Designing a minibinder against a halobacterial AsnC family protein

The surface this binder covers is the exposed face of a beta sheet, together with the loops along its edge. Aromatic and other hydrophobic side chains lie across the middle, with charged ones around the rim. The target is an AsnC family protein from Halobacteria, possibly a single domain of it, and the binder is a helical miniprotein of 91 residues. Every structure and every effect of an edit described here is computed rather than measured.

Target sequence: MVHAFIMVKTAAGKSEGLLADIRGLEDVEEAHIVAGNYDIIAEVEAEEVYDILKVVSTNLQGLTGVTDTKTYIAMD

Starting binder: GPVSKRDIENLKRIAREIEEEAKRNPRLRILLRTLANAIYQVVRQAEAGELDVETVEAVIALGQYALIKGANPRTIRNLLATLRRVIKEHQ

Co-folded model of the target and the binder:
Amino acid sequence: MVHAFIMVKTAAGKSEGLLADIRGLEDVEEAHIVAGNYDIIAEVEAEEVYDILKVVSTNLQGLTGVTDTKTYIAMD
Amino acid sequence: GPVSKRDIENLKRIAREIEEEAKRNPRLRILLRTLANAIYQVVRQAEAGELDVETVEAVIALGQYALIKGANPRTIRNLLATLRRVIKEHQ
Repeated sequence: MVHAFIMVKTAAGKSEGLLADIRGLEDVEEAHIVAGNYDIIAEVEAEEVYDILKVVSTNLQGLTGVTDTKTYIAMD
Repeated sequence: GPVSKRDIENLKRIAREIEEEAKRNPRLRILLRTLANAIYQVVRQAEAGELDVETVEAVIALGQYALIKGANPRTIRNLLATLRRVIKEHQ
């Protein structure tokens, strides 16, 4: 299993609504609001790195109000 | 843009808070202290001008996340692995 932290920037005022949407995504284990230049961190777990990148490109970046993402893969 | 003094102070504060959490959680003490030390390494790299602003901002966010999840050893181990890659990539 591969674990990743997805750093998410959101449009102004959209963080709480997007947090709920992100938490509803199948491969997202947890997500939380953070302060600073990123608004949300999501934890994703999948069998392979390719699956992590698909979650980011297919599900997360497609949400209205997500303005940027940065992916950090935590490899065992 | 250059890494701000405020961002460096935020990293230091987060590392100190993680150390305080380690004192309150004997089962995770070593793991949390190791994570705090990794953040102090990031501070040294940032003070040396070795890190860009985006990287420092990401570590601040990851450190805040560690404080939210402080009792979850799997999350803390994964955060530590992430920070070690960041440190190695900017040596």

At the start, the binder meets the sheet with its third and fourth helices. Each candidate makes one edit to the parent sequence, meaning the best design so far, and is compared with it. Edits always refer to binder residues.

The first candidate is L62G, in helix 3, where the leucine rests against the target's F5 and M7. It ranks better and becomes the parent sequence. The glycine only grazes target M7 and I41, but the whole binder shifts: in helix 2, I30 meets target H3 and F5, and R29 pairs with target D76. Salt bridges from binder E54 and R74 are lost. Removing the side chain probably lets the helices settle against the sheet in a more favorable way.

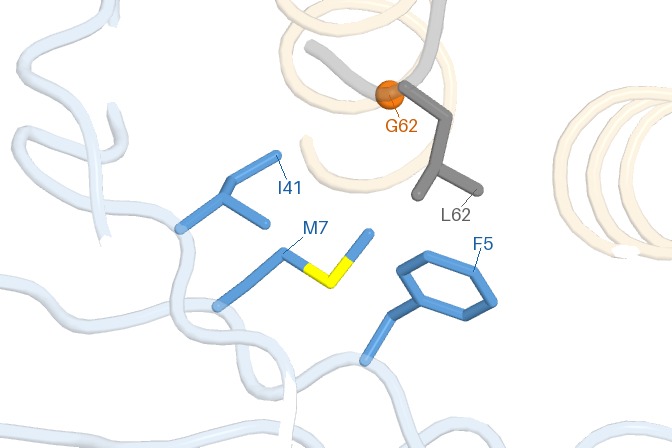
L62G beside target F5, M7 and I41, with the old side chain in gray, the new one in orange and target residues in blue. Only one of the repeated predictions is pictured each time, with dashes for its possible hydrogen bonds; some don't hold up in repeat predictions, and the text doesn't count them.

L31M changes a helix 2 leucine that lies against target F5. The ranking is essentially unchanged, so the leucine stays. Methionine reaches the same ring, which suggests that either flexible hydrophobic side chain will do. The bridge from binder R29 to target D76 disappears at no evident cost.

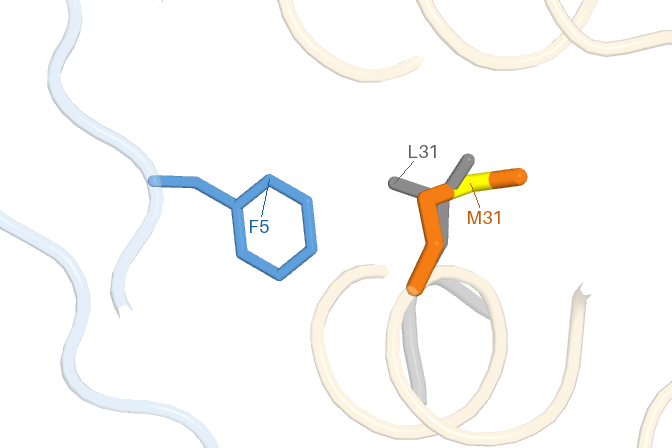
L31M next to target F5.

I68T replaces the helix 3 isoleucine that leans on the target's H32. The result is a large predicted loss. Threonine makes no consistent contact with the target, and binder Q64 also comes away from target V34. A smaller, more polar side chain seems unable to cover this part of the sheet.

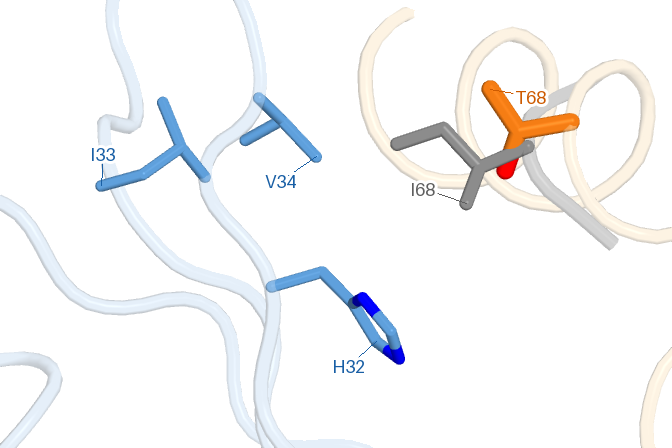
I68T near target H32, I33 and V34.

Next is Y65W. This helix 3 tyrosine sits among target F5, H32, I41 and E43, and hydrogen bonds to E43. The candidate ranks far worse, and the binder can no longer be placed reliably on the target. That leaves no contacts to interpret, though a bulkier ring without the hydroxyl may well be a poor match for the site.

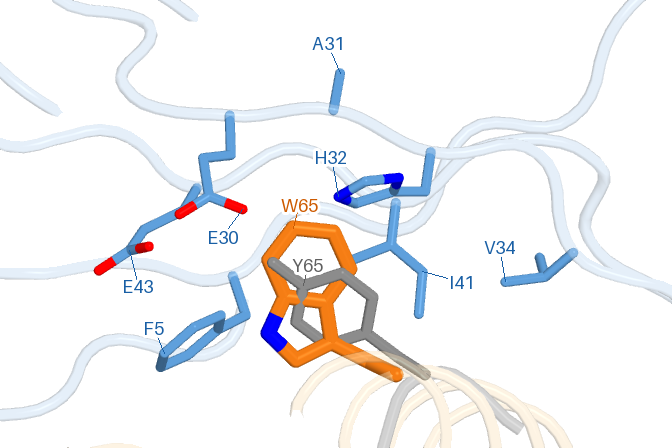
Y65W among target F5, H32, I41, E43 and their neighbors.

In helix 2, T34I alters a threonine that touches target F5. This edit is expected to reduce affinity. Isoleucine keeps F5 and adds target A74, but binder I30 loses F5, Y65 loses its packing against target E43, and the R29 bridge goes. The added hydrophobic bulk appears to have a shape that unsettles its neighbors.

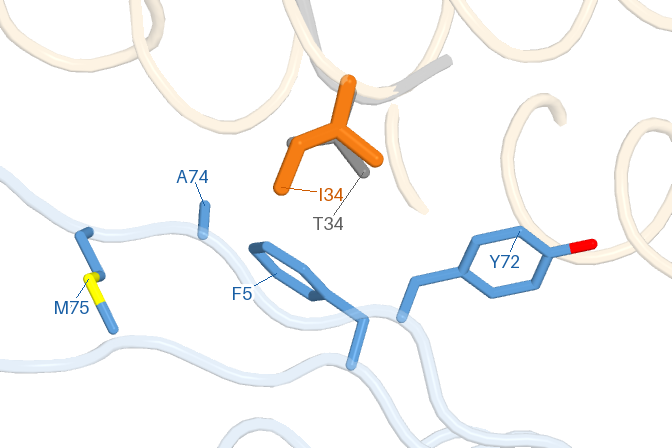
T34I with target F5, Y72, A74 and M75.

Q64K edits a helix 3 glutamine that lies along the target's V34 and A35 and hydrogen bonds to the backbone of A35. Predicted affinity holds level, and the edit is not kept. Lysine preserves the backbone bond while giving up the packing, and nearby contacts rearrange. The hydrogen bond may be the more useful part of this residue's job.

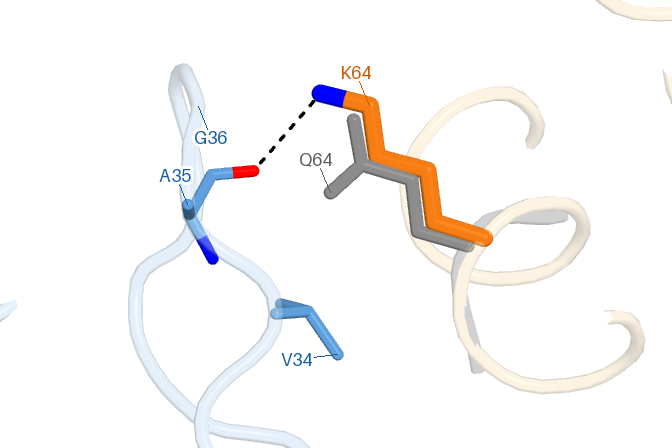
Q64K beside the target loop residues V34, A35 and G36.

T55D changes a helix 3 threonine that only brushes target K70 and Y72. It brings a large predicted gain and joins L62G in the parent sequence. The aspartate forms a salt bridge with K70. Binder E54 also pairs with target K9, and E57 and A58 meet target Y38, although the R29 bridge is lost. A negative charge facing the lysine probably anchors this end of the helix and helps its neighbors engage.

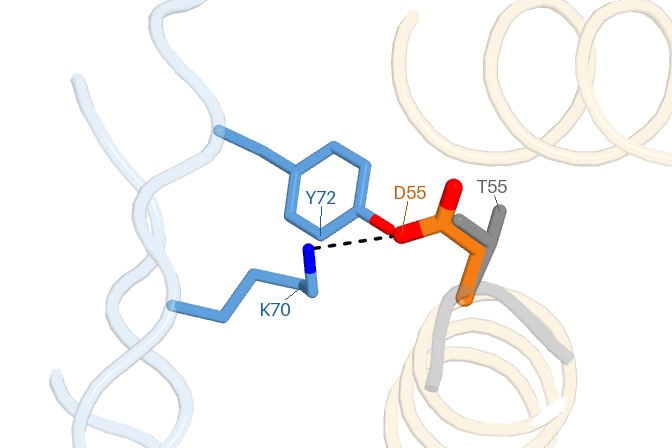
T55D facing target K70 and Y72.

With A38W, the edit falls on a helix 2 alanine that touches the target's Y72. The candidate ranks worse. Tryptophan spreads across target F5, M7 and Y72, but binder E57 and A58 lose target Y38, and A58 also loses K70. The large ring likely makes its contacts at the expense of how helix 3 sits.

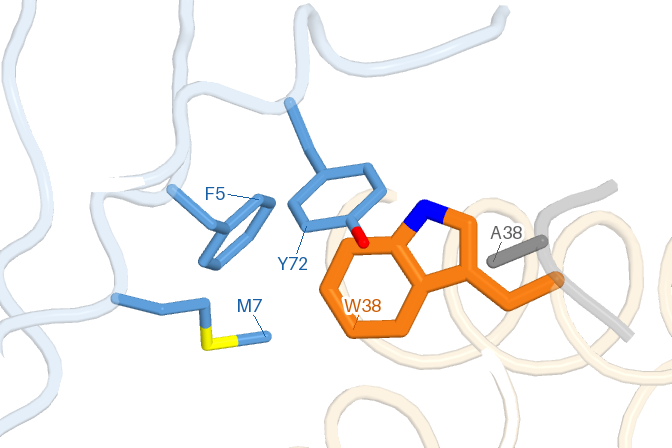
A38W over target F5, M7 and Y72.

R33K swaps a helix 2 arginine that hydrogen bonds to the backbone of target D76. There is no appreciable change in rank, and arginine is retained. Lysine makes the same bond, so either long, positive donor seems adequate.

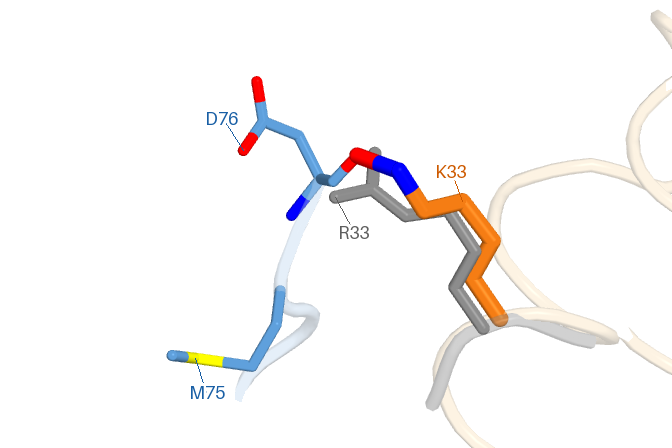
R33K near target M75 and D76.

T34F returns to the threonine that touches target F5. The edit is expected to enhance affinity, and it is carried into the parent sequence. Phenylalanine contacts target F5, M7 and Y72. Binder D55 gains a hydrogen bond to Y72 and A58 reaches M7, while a few contacts go, including that of binder A38 with Y72. A flat ring seems to span this hydrophobic patch in a way the branched isoleucine cannot. The target residues are the same ones the tryptophan at 38 reaches, so the ring's size and point of approach probably matter too.

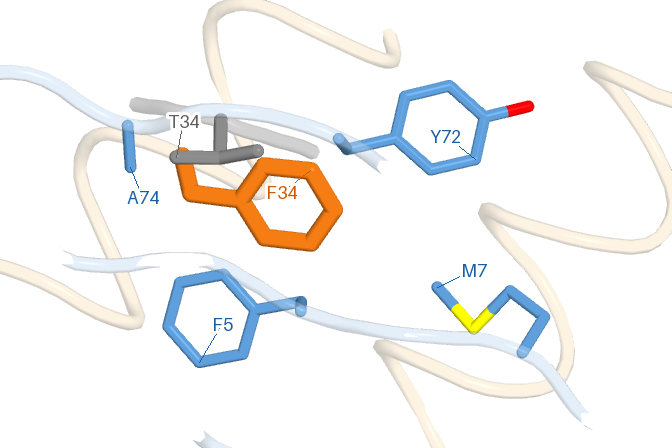
T34F with target F5, M7, Y72 and A74.

F34H then replaces that phenylalanine, which covers target F5, M7 and Y72. A large predicted loss follows. Histidine keeps F5 and Y72 but not M7, and binder E57 leaves target Y38. A ring alone is apparently not enough, and this smaller, polar one is likely a poor partner for such an oily patch.

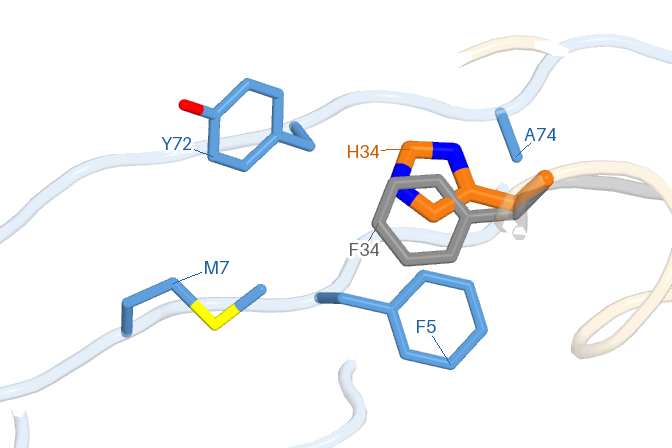
F34H against target F5, M7, Y72 and A74.

Y65H edits the tyrosine that, in this parent sequence, touches target F5, E30, H32, I41 and E43 and hydrogen bonds to E43. It ranks far worse. Histidine holds on to F5, H32 and I41 but loses both glutamates, and a new bridge from binder K69 to E43 does not compensate. Taken with the tryptophan result, this suggests that the site favors tyrosine's particular length and terminal hydroxyl.

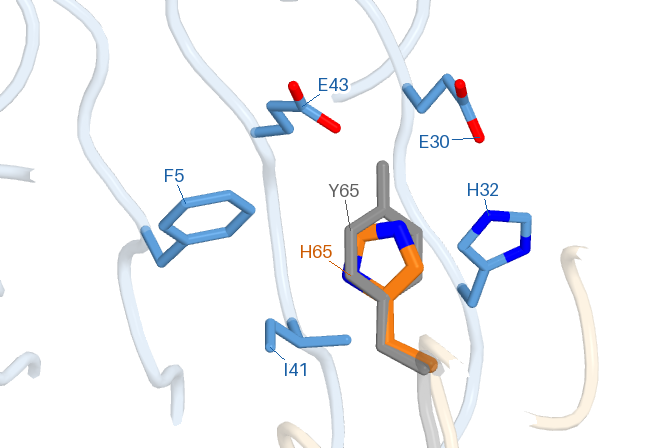
Y65H among target F5, E30, H32, I41 and E43.

I68A trims the isoleucine that rests on target H32. This is expected to reduce affinity sharply. Alanine still touches H32 and some polar contacts appear elsewhere, so the contacts alone do not explain the size of the drop. Since threonine also fares badly, the position probably needs a substantial hydrophobic side chain.

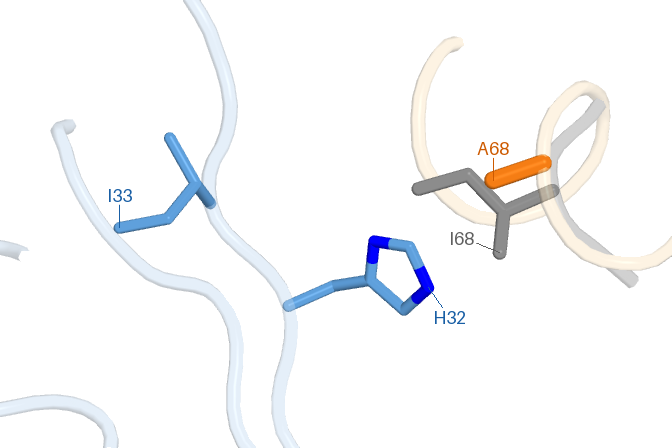
I68A beside target H32 and I33.

Q64Y puts a ring in place of the glutamine that lines target V34 and A35 and bonds to the A35 backbone. The outcome is a predicted loss. Tyrosine keeps the packing but lacks the hydrogen bond, the reverse of what lysine does. Together, the two variants point to the backbone bond as the feature worth preserving.

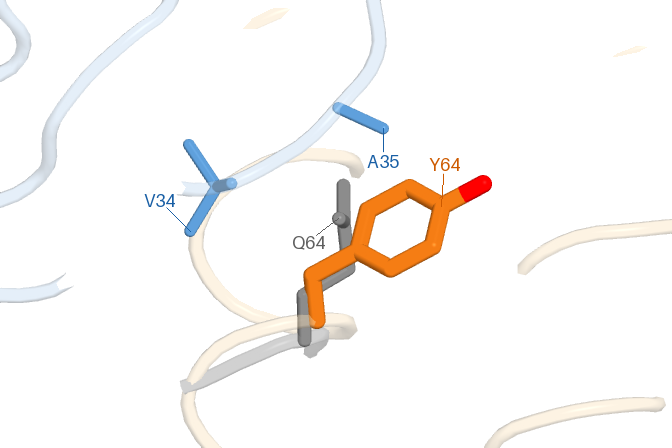
Q64Y alongside target V34 and A35.

F34E introduces a charge where the phenylalanine meets target F5, M7 and Y72. The candidate ranks far worse. Glutamate touches F5 and A74 but leaves M7 and Y72, and binder D55 loses its hydrogen bond to Y72. Placing a carboxylate against nonpolar side chains is probably costly, and it leaves much of the patch uncovered.

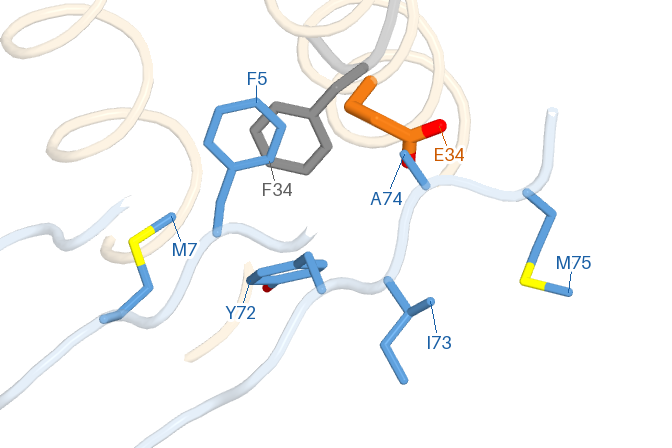
F34E near target F5, M7, Y72 and A74.

G62L restores the original leucine where glycine has only faint contact with target M7 and I41. Affinity is expected to fall, so glycine stays. Leucine contacts target F5, M7 and I41, but binder F34 and A58 lose M7, and I30 loses F5. As in the first candidate, a side chain here seems to compete with other binder residues for the middle of the sheet.

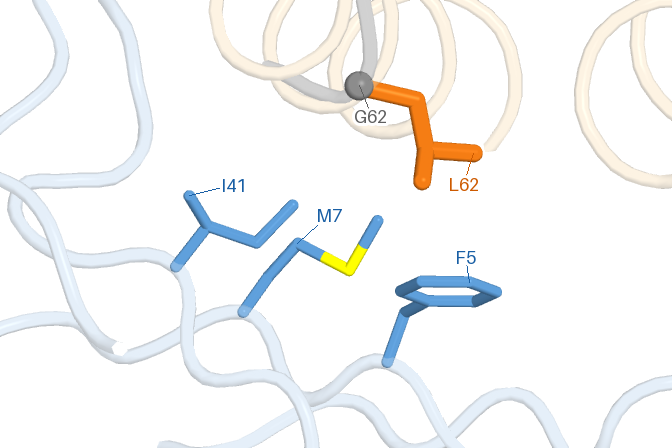
G62L with target F5, M7 and I41.

A61K lengthens a helix 3 alanine that just skims target M7, V34 and I41. The predicted loss is large, and no dependable binding arrangement emerges. Specific contacts cannot be read from this result, but a long, charged side chain plausibly has no room where the helix runs close to hydrophobic residues.

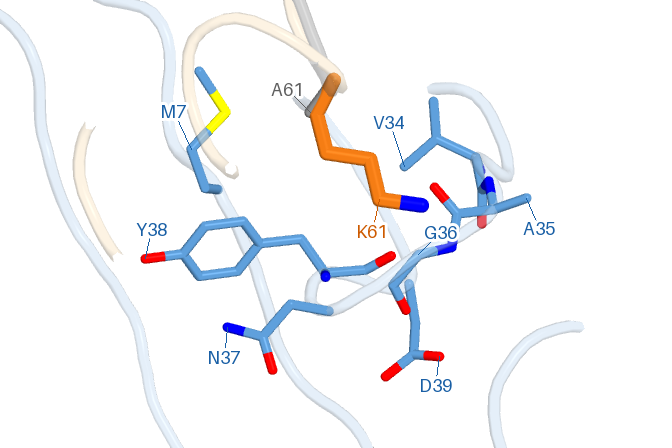
A61K laid onto the parent's pose, near target M7 and the loop from V34 to D39.

E57Y changes a helix 3 glutamate lying against the target's N37 and Y38. The candidate ranks about level with the parent sequence and is not adopted. Tyrosine touches the same residues, and binder E54 picks up polar contacts with target K9 and Y38 without a net benefit. This loop appears to accept quite different side chains.

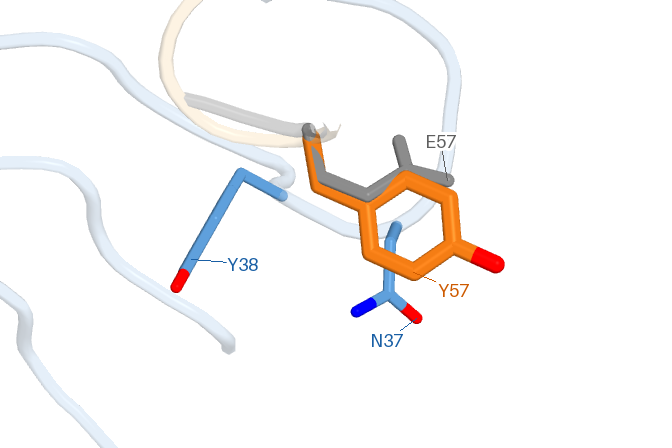
E57Y next to target N37 and Y38.

E54P replaces a helix 3 glutamate that packs and forms a salt bridge with target K70, while also sitting near the like charge of target D68. Predicted affinity hardly moves, and the glutamate remains. Proline still touches K70 but has neither charge interaction. Losing the attraction and the repulsion may roughly cancel, particularly with binder D55 available to pair with K70.

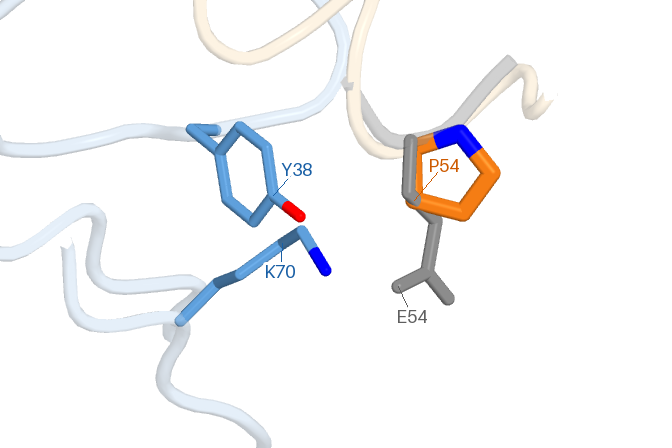
E54P near target Y38 and K70.

The best design overall carries L62G, T55D and T34F. It ranks far better than the starting binder, and its interface, now formed by helices 2 and 3, is predicted with confidence.

Final binder: GPVSKRDIENLKRIAREIEEEAKRNPRLRILLRFLANAIYQVVRQAEAGELDVEDVEAVIAGGQYALIKGANPRTIRNLLATLRRVIKEHQ

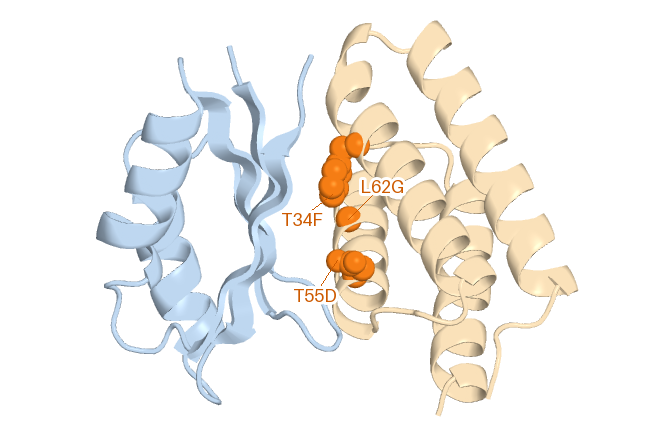
The final complex, with the target in pale blue, the binder in pale orange and the side chains that differ from the start as orange spheres.

For this target, the predictions favor covering the hydrophobic patch of F5, M7 and Y72 with a phenylalanine at binder position 34, flanked by hydrophobic residues at 30 and 31. They favor tyrosine at 65, lying on the sheet and bonding to target E43, and isoleucine at 68 against target H32. At the rim, the useful polar features are an aspartate at 55 facing target K70 and Y72, and a donor at 64 that reaches the backbone of target A35. Binder positions 31, 33, 54 and 57 tolerate the alternatives tried.

The predictions also favor staying small where the helices approach the sheet, with glycine at binder position 62 and alanine at 38 and 61. The things to avoid are bulky side chains at those positions, polar, charged or branched replacements for the phenylalanine at 34, other rings at 65, smaller residues at 68, and loss of the hydrogen bond at 64. An edit that adds contacts of its own can still rank worse when its neighbors lose theirs.